# Reshaping a minibinder against LygB

An arginine stands out on the helical face of LygB, a protein from Enterobacteriaceae. In the model of the starting complex, two helices of a 77-residue minibinder gathered around it, packing against its long side chain and meeting its charge with a glutamate. All structures here were computed, and every effect on binding was inferred from how a model rated the interface, with nothing measured.

Target sequence: MKNVPESVIAELRQLSGKTRTLCIENNMPCVVSYARDCDDESVSRTLVAYTDSETGAYDRSITAAIMLLKMNEAPPENFISLLKLMECKELVTNAFCSMKNESLH

Starting binder: QDFVEDIKYPKMSDEQRTAIASLVAFVLHLADDGGYRDKEIIAKLKELLKAYAKETKSPTVKDLLEFLIDILEEILQ

A model of the two together, with the target as the first chain:
């Protein structure tokens, strides 16, 4: 990623802040994010978001994006390894079940 | 869920990103596929995610896992 001029970042913050305000006023979930800096060990990102499940300002995909963007710590290596094993097992099993259901040509 | 945040986070490997993103995409796909349900597999996935949500010390990982667990519980009902 590139180093972005501060004037561009300031304009982006203003625009995303207005976007969020309009979404809040209209009970609309939203997510806006932009990355500004990257070095060898980290990425700096702005996240602007609104969701409220109690008022119905909720969308599953937008919430998923917010959760992914909020991750400010790398998960432990053993956790990532287990997720891969679990996902691989689930995908293989689902493909097997789908093939069985669809194999009746 | 709210707000403007400037977040600095550790650089994840491409493998780590792919694994987490694929898990999230898979769970969202299960929620959207109203005609296909392998409930035994979904229940096993839910219990595995619950175990990790209890063990992780990362609040952001826990939040993600609990979000996914809620979706899986919805599917199983």
């Amino acid at each position: 990623m590139k180093n972005v001029p501060e004037s561009v970042i300031a304009e982006l913050r203003q625009l995303s802040g207005k976007t969020r305000t309009l979404c809040i006023e209209n009970n609309m979930p939203c997510v806006v994010s932009y990355a500004r800096d990257c070095d060898d060990e980290s990425v700096s990102r702005t996240l602007v978001a609104y969701t409220d499940s109690e008022t119905g300002a909720y969308d599953r995909s937008i919430t998923a994006a917010i959760m992914l963007l909020k991750m400010n710590e790398a998960p432990p290596e053993n956790f990532i390894s287990l997720l891969k094993l679990m996902e691989c097992k689930e995908l293989v099993t689902n493909a097997f079940c789908s093939m069985k259901n669809e194999s009746l040509h | 869920q709210d707000f403007v945040e400037d977040i600095k986070y550790p650089k994840m490997s491409d493998e780590q990103r792919t694994a987490i993103a694929s898990l999230v995409a898979f769970v969202l796909h299960l929620a959207d596929d109203g005609g296909y349900r392998d409930k035994e597999i979904i229940a096993k996935l839910k219990e595995l995610l619950k175990a990790y949500a209890k063990e992780t010390k990362s609040p952001t990982v826990k939040d993600l896992l609990e979000f996914l667990i809620d979706i899986l519980e919805e599917i199983l009902q």

That arginine was LygB's R60. Nearby, the binder's three helices covered a largely nonpolar surface that included the target's M67, L68, M71, F79 and L82. The binder's N-terminal strand ran along LygB's strand from V43 to A49, joined to it by backbone hydrogen bonds.

Each trial mutated the binder and compared the result with the template, meaning the best design so far. Mutations were carried forward only when the variant ranked higher.

## The paired strand and the first two helices

Trial 1, I7V, left predicted binding about the same. In the binder's strand, isoleucine had formed a backbone hydrogen bond with LygB's R45 and packed against its L47. Valine kept the bond but lost the packing. Both are beta-branched residues that suit a strand, which may explain the tolerance.

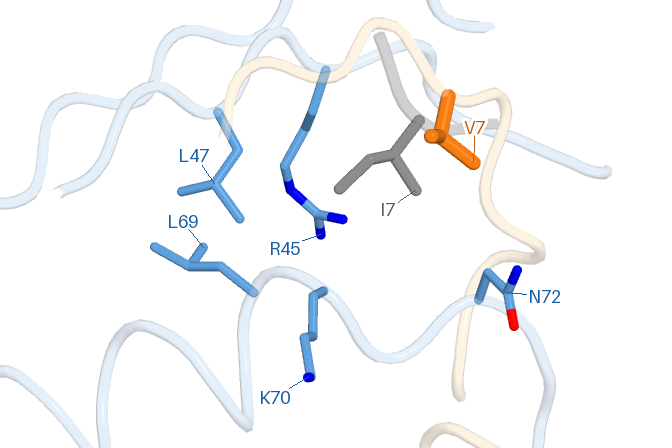
I7V near LygB's R45 and L47, with the old side chain gray, the new one orange and target residues blue. Here and below, any dashes link polar atoms that lie close in one sampled model; only those that persist from model to model count as bonds in the text.

With M12L+S22Q+L48Q in trial 2, the modelled interface deteriorated. Loop residue 12 still lay against the target's A74, while position 22 in helix 1 lost a faint contact with its E87. In helix 2, glutamine at 48 shifted from LygB's L82 to M86. A polar amide is a plausible misfit among those nonpolar side chains, but its effect was not isolated.

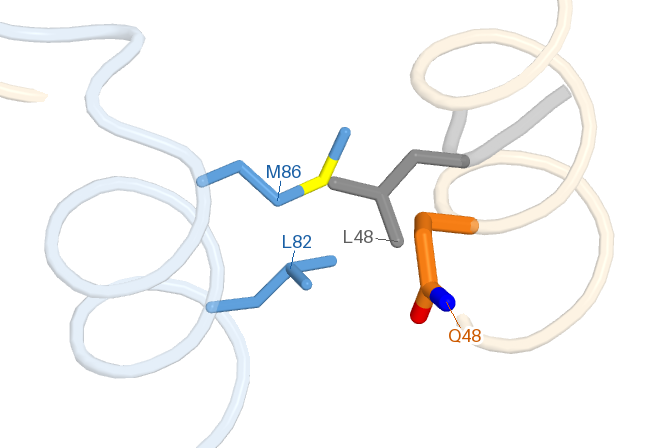
L48Q beside the target's L82 and M86.

Trial 3 combined F3V+Y9S+S22G and ranked level with the template. In the strand, V3 kept the backbone bond to LygB's A49 and added packing on L47. S9 gave up tyrosine's packing against the target's V43, R45 and N72, but retained the backbone bond to V43 and hydrogen-bonded to the backbone of M71. G22, like serine, only grazed LygB's E87. The strand pairing had survived without either aromatic ring.

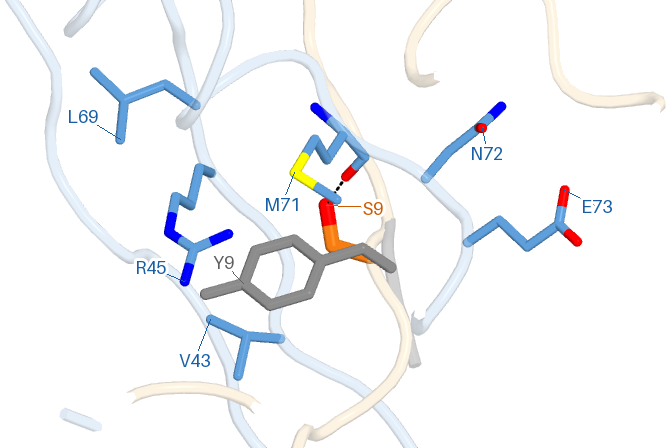
Y9S among LygB's V43, R45, M71 and N72.

Computed binding went down in trial 4, with V24S. Valine in helix 1 had packed against the target's L68, which serine scarcely reached. The likely cost was replacing a nonpolar group with a small hydroxyl-bearing one beside a leucine, where the hydroxyl would have little to bond with.

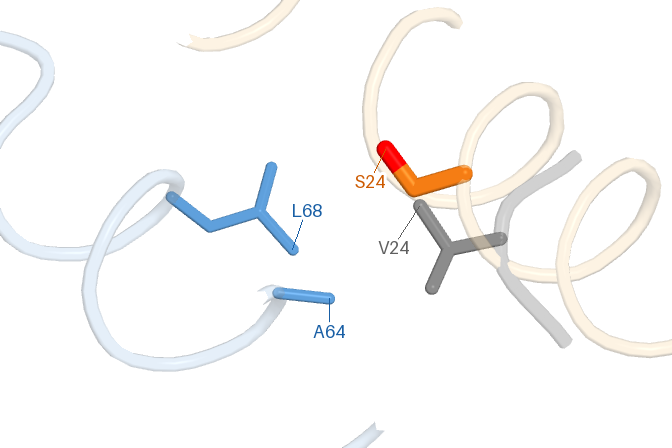
V24S next to the target's A64 and L68.

## The helical face and its rim

Trial 5 introduced F26L+L65R+F67T, and predicted binding was far weaker. F26 in helix 1 had rested on LygB's E90. In helix 3, L65 had packed on the target's F79, and F67 had spanned its R60, T63, A64 and M67. The variant could not be placed reliably, so its new contacts were unknown. Losing a broad aromatic surface and putting a charge beside F79 could each have been costly.

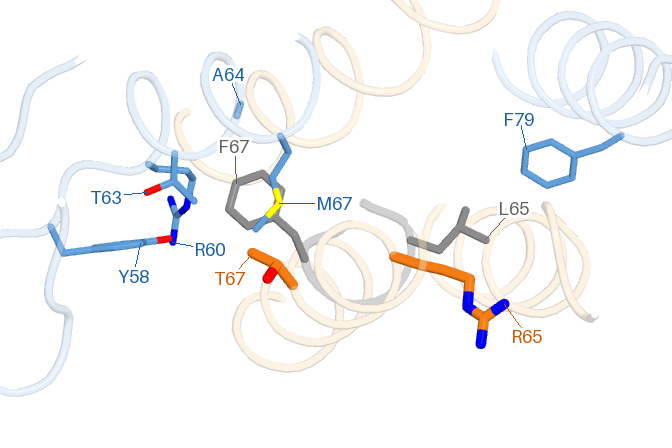
F67T and L65R, laid onto the earlier design's pose, with LygB's R60, T63, A64, M67 and F79.

A19D+S22N+I71Y ranked lower in trial 6. In helix 1, A19 had only brushed the target's I80, whereas aspartate packed against it and formed a salt bridge with K84. N22 had no lasting contact, and Y71 in helix 3 lay on LygB's R60 as isoleucine had. Elsewhere, the binder's E15 stopped packing on K84. The contacts gave no clear cause, but they showed that a new salt bridge need not improve a design.

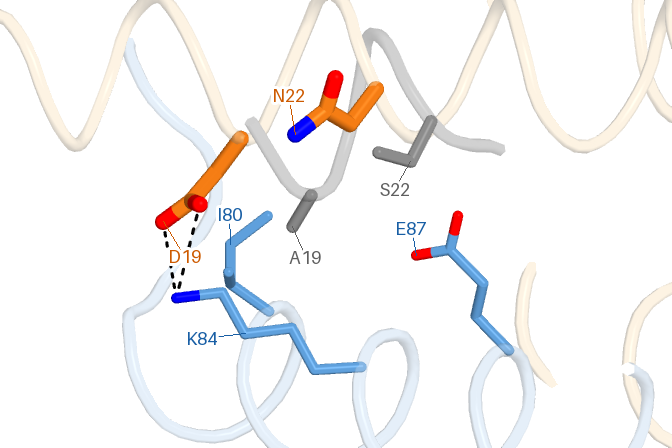
A19D and S22N near the target's I80, K84 and E87.

Trial 7, I7V+Y9S, had an essentially neutral predicted effect. Both strand positions kept their backbone bonds. V7 packed on LygB's K70 in place of L47, and S9 lost the ring's packing while hydrogen-bonding to the target's R45 and the backbone of M71. Smaller side chains again seemed sufficient here.

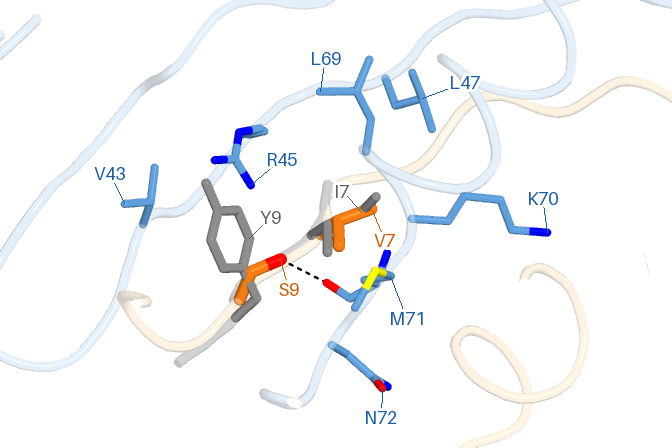
Y9S and I7V with LygB's V43, R45, L47, K70 and M71.

The modelled interface improved with L48A in trial 8, and this variant became the template. Alanine still packed against the target's L82. The binder's Y52 gained a hydrogen bond to LygB's E73, and V61 gained packing on that same glutamate, although the binder's V24 lost its packing on L68 and D63 its salt bridge with K70. Alanine favors helices, and its small size may have let helix 2 settle differently against the target. Together with the glutamine variant, this suggested a preference for something small and nonpolar.

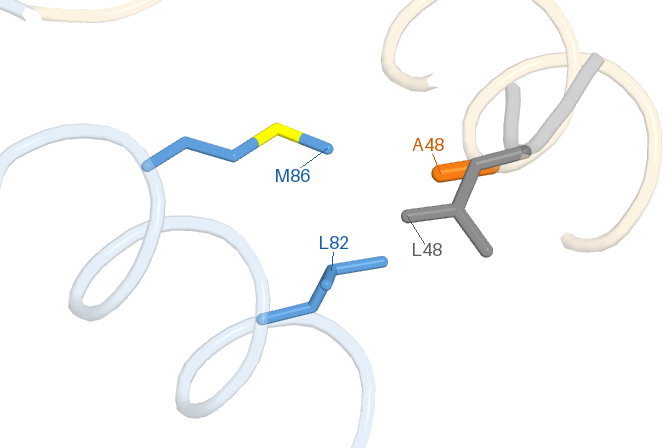
L48A beside the target's L82 and M86, with the old binder laid onto the new pose.

## Along the strand and into the adjoining helices

In trial 9, F3L+L49F made predicted binding weaker. F3 made only glancing contacts in this template, and leucine packed on LygB's V48. Position 49 in helix 2 met the target's F79 with either side chain. However, the binder's A48 came away from L82, and E15 lost its salt bridge with K84. The larger ring at 49 may have crowded the helical interface, though the two mutations were not separated.

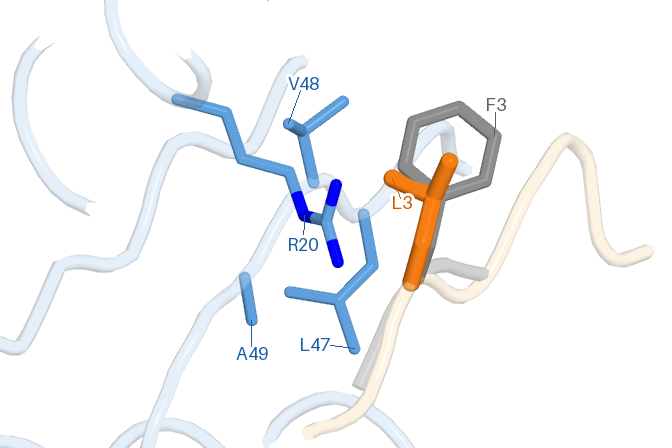
F3L near LygB's R20, L47, V48 and A49.

Computed binding went up in trial 10 with Y9A+E15D+L23T, and all three were carried forward. A9 kept only the backbone bond to the target's V43, shedding tyrosine's contacts with R45 and N72. In helix 1, D15 preserved the salt bridge with LygB's K84, while T23 barely reached the L83 that leucine had packed against. Elsewhere, the binder's Q16, V24 and A48 gained packing on the target's A74, L68 and F79, respectively. Less bulk may have allowed a closer fit overall, but no single mutation could be credited.

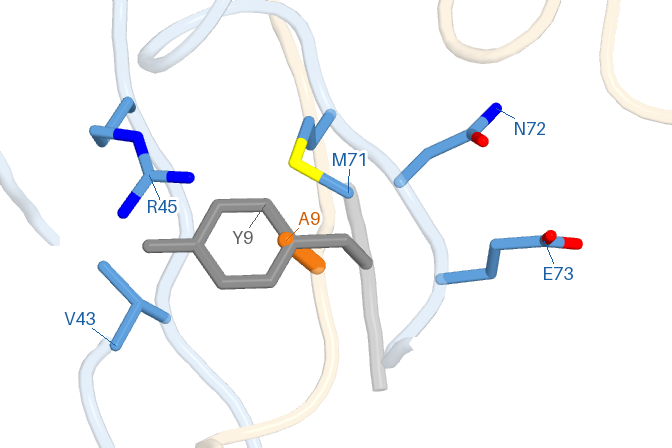
Y9A with the target's V43, R45 and N72.

Trial 11 brought Q1H+F3V+P10R, and the predicted effect was negative. H1 reached LygB's D52, where glutamine had no stable partner, and V3 gained packing on L47 and a backbone bond to A49. At the strand's other end, proline had packed against the target's N72 and E73, but arginine made only fleeting contacts. The binder's Y52 also lost its bond to E73. Since F3V had appeared in a neutral variant earlier, losing the compact, rigid proline was a reasonable but unproven explanation.

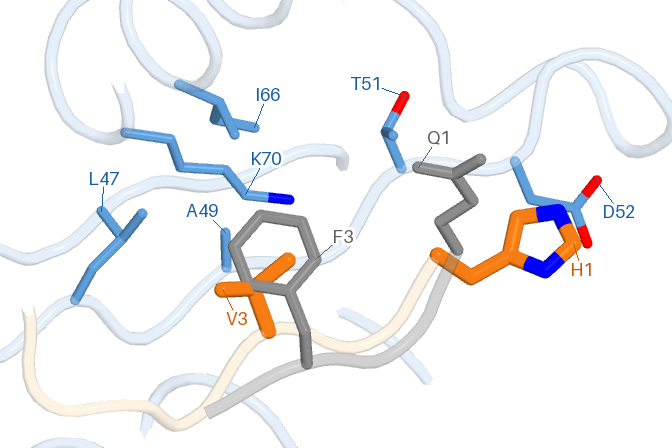
F3V and Q1H near LygB's L47, A49, T51 and D52.

E5M+T60N ranked higher in trial 12 and became the template. Glutamate at strand position 5 had made a backbone bond with the target's L47. Methionine kept it and added packing on L47 and K70, as suits a flexible nonpolar chain lying between a leucine and the hydrocarbon stem of a lysine. In helix 3, N60 matched threonine's packing and hydrogen bond with LygB's K70, and the binder's D63 regained its salt bridge to that lysine. Methionine made the more visible change, but the gain belonged to the pair.

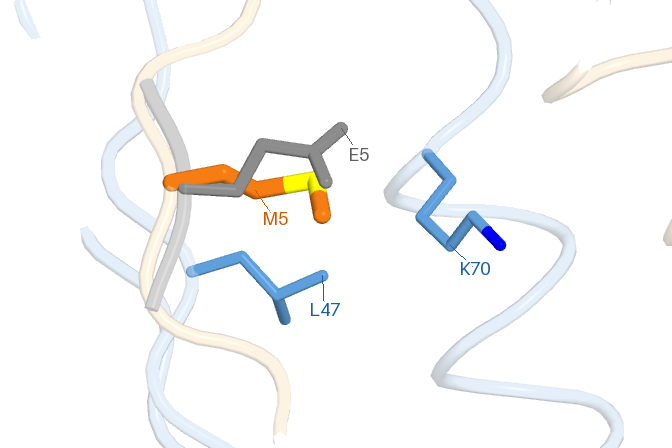
E5M beside the target's L47 and K70.

## Around LygB's L68, M71 and E73

Trial 13, V24I+H29Y+L64V, left the modelled interface no better or worse. I24 extended valine's contact with the target's L68 to A64 and M67. Y29, also in helix 1, just brushed LygB's R60, where histidine had made no steady contact. In helix 3, V64 kept leucine's contacts with the target's M67 and M71 and added K70. Both packing positions stayed aliphatic, probably preserving what this patch needed.

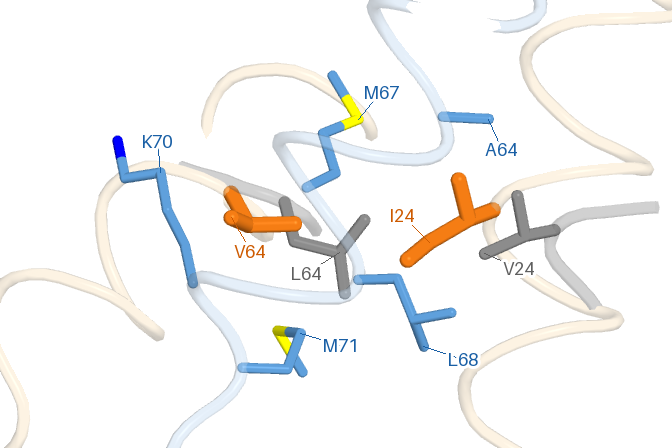
L64V and V24I against LygB's A64, M67, L68, K70 and M71.

Predicted binding was weaker with V24P in trial 14. Proline still packed on the target's L68, so that contact did not explain the decline. Proline lacks the backbone NH that a helix needs for its hydrogen bonds, and it may have distorted helix 1. Farther away, the binder's Q1 lost its backbone bond to LygB's T51.

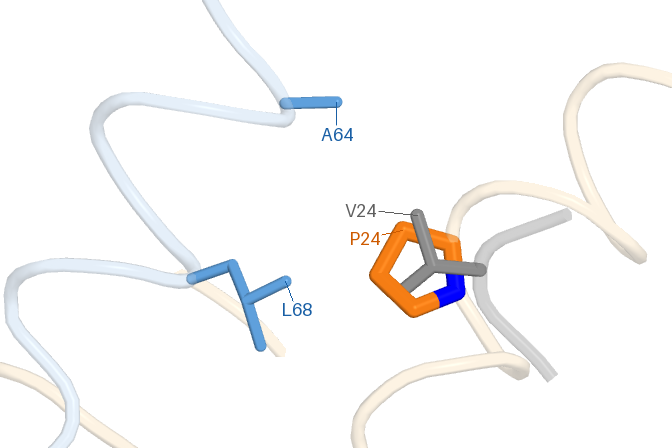
V24P near the target's A64 and L68.

Trial 15 tested V24I alone, and computed binding held steady. Isoleucine packed on LygB's L68 just as valine had. Taken with serine and proline, this suggested that position 24 needed a nonpolar side chain compatible with a helix, and that an extra carbon added little.

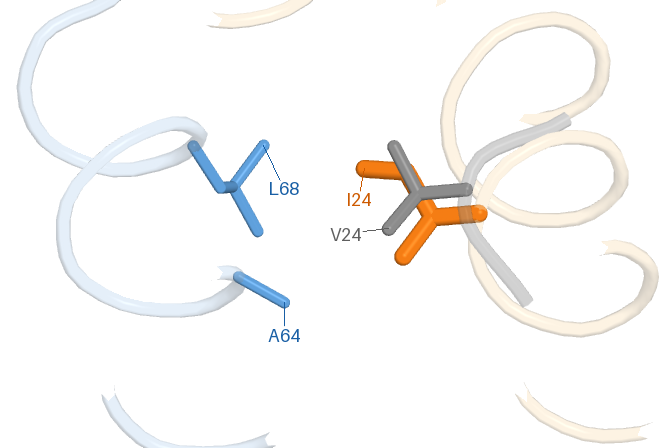
V24I with LygB's A64 and L68.

The modelled interface deteriorated sharply in trial 16, with L28Y+V61H. Leucine in helix 1 had packed on the target's R60 and A64, but tyrosine left them to pack against and hydrogen-bond with its S61. In helix 3, histidine kept valine's contact with LygB's E73, bonded to its backbone and also reached M71. Meanwhile, the binder's M12 and Q16 lost their packing on the target's M71 and A74, respectively. Two bulky rings may have disturbed the fit more than their new bonds could repay.

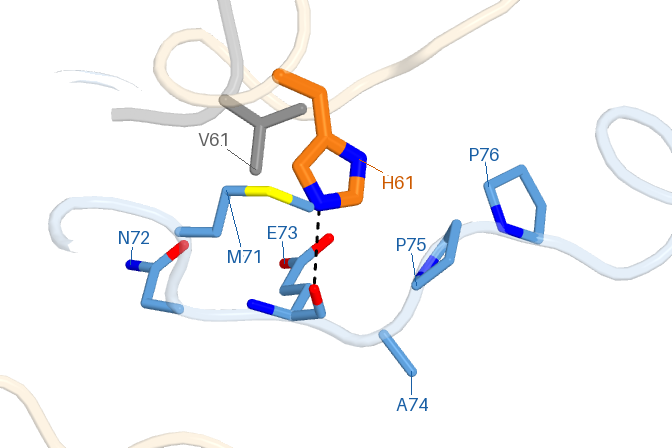
V61H beside the target's M71, N72 and E73.

Trial 17 applied I7V to the current template, with no appreciable change in rank. Valine kept the backbone bond with LygB's R45 and the packing on K70 and N72, losing only L47. Once again, that contact appeared dispensable.

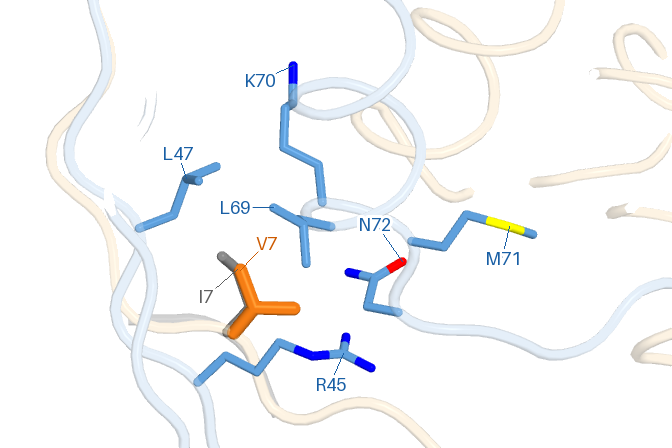
I7V among LygB's R45, L47, K70 and N72.

With F3Q+I41N+V61T in trial 18, predicted binding stayed much the same. Q3 lost phenylalanine's backbone bond to the target's A49 and its packing on A49, I66 and K70. In helix 2, N41 hydrogen-bonded to LygB's E90, which isoleucine had hardly touched. T61, about the size of valine, kept the packing on the target's E73 and added a hydrogen bond. The polar gains may have offset the loss in the strand, or all three changes may have mattered little.

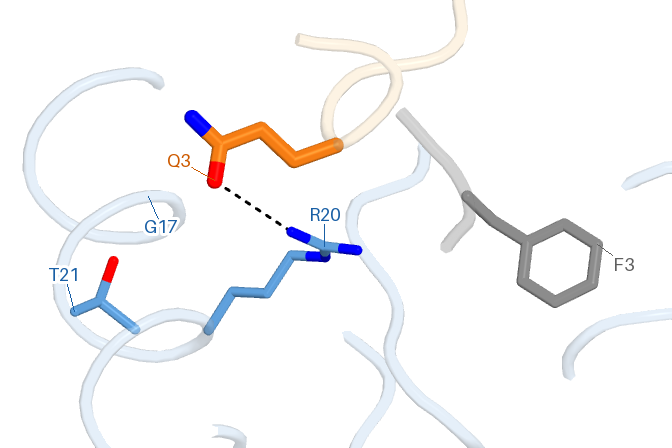
F3Q near the target's G17, R20 and T21, with the old binder laid onto the new pose.

For I20Y+Y36R in trial 19, the predicted effect was negative. In helix 1, Y20 kept isoleucine's packing on LygB's M71 and P75 and added a hydrogen bond to the backbone of E73. Loop residue 36 lost its slight contact with the target's E90. The binder's M12 came off M71 and P75, and Q16 came off I80, so the tyrosine at 20 may have displaced its neighbors, although it was not tested alone.

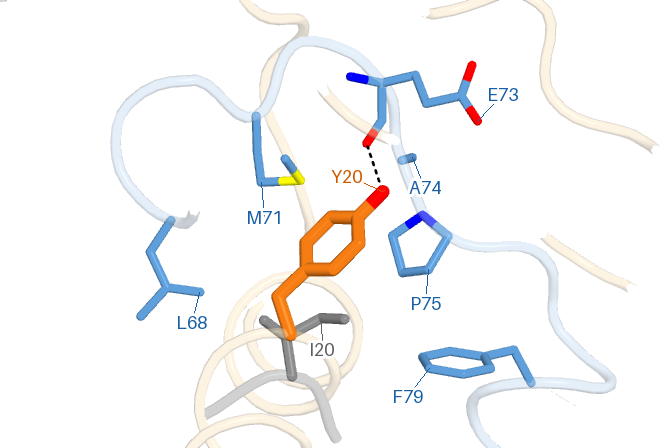
I20Y with LygB's M71, E73 and P75.

## The whole interface

The best design was the template from trial 12, carrying E5M+Y9A+E15D+L23T+L48A+T60N. It ranked far higher than the starting binder, and its interface was predicted with confidence.

Final binder: QDFVMDIKAPKMSDDQRTAIASTVAFVLHLADDGGYRDKEIIAKLKEALKAYAKETKSPNVKDLLEFLIDILEEILQ

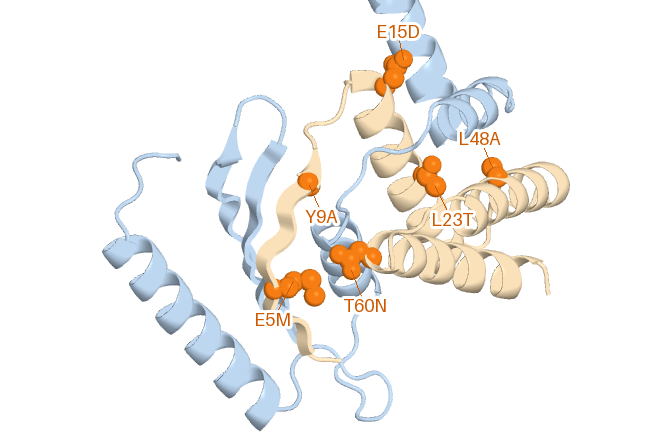
The final complex, with LygB pale blue, the binder pale orange and side chains that differ from the start as orange spheres.

The predictions favored a binder that paired a strand with LygB's V43 to A49 while covering the neighboring nonpolar surface with helices. Binder positions 3, 5, 7 and 9 supplied backbone bonds. Position 7 accepted isoleucine or valine and position 9 could be small, while the best design had methionine at 5 and kept proline at 10.

On the helical face, the favored design used aliphatic side chains at 20, 24, 28 and 64 against the target's A64, M67, L68 and M71, with F67 and I71 beside the stretch from R60 to M67. The binder's A48, L49 and Y52 covered LygB's F79, and the small residue at 48 was the only improvement isolated to one mutation. Around the rim, the binder's acidic D2, D6, D15, D32 and D63 met the target's R20, R13, K84, R60 and K70, respectively.

The predictions disfavored serine or proline at binder position 24. Less certainly, because these came in combinations, they argued against larger rings at 20, 28, 49 and 61, and against stripping nonpolar side chains from 65 and 67. Added hydrogen bonds and salt bridges were no guarantee of stronger predicted binding, and the models tended to prefer compact side chains that preserved the surrounding fit.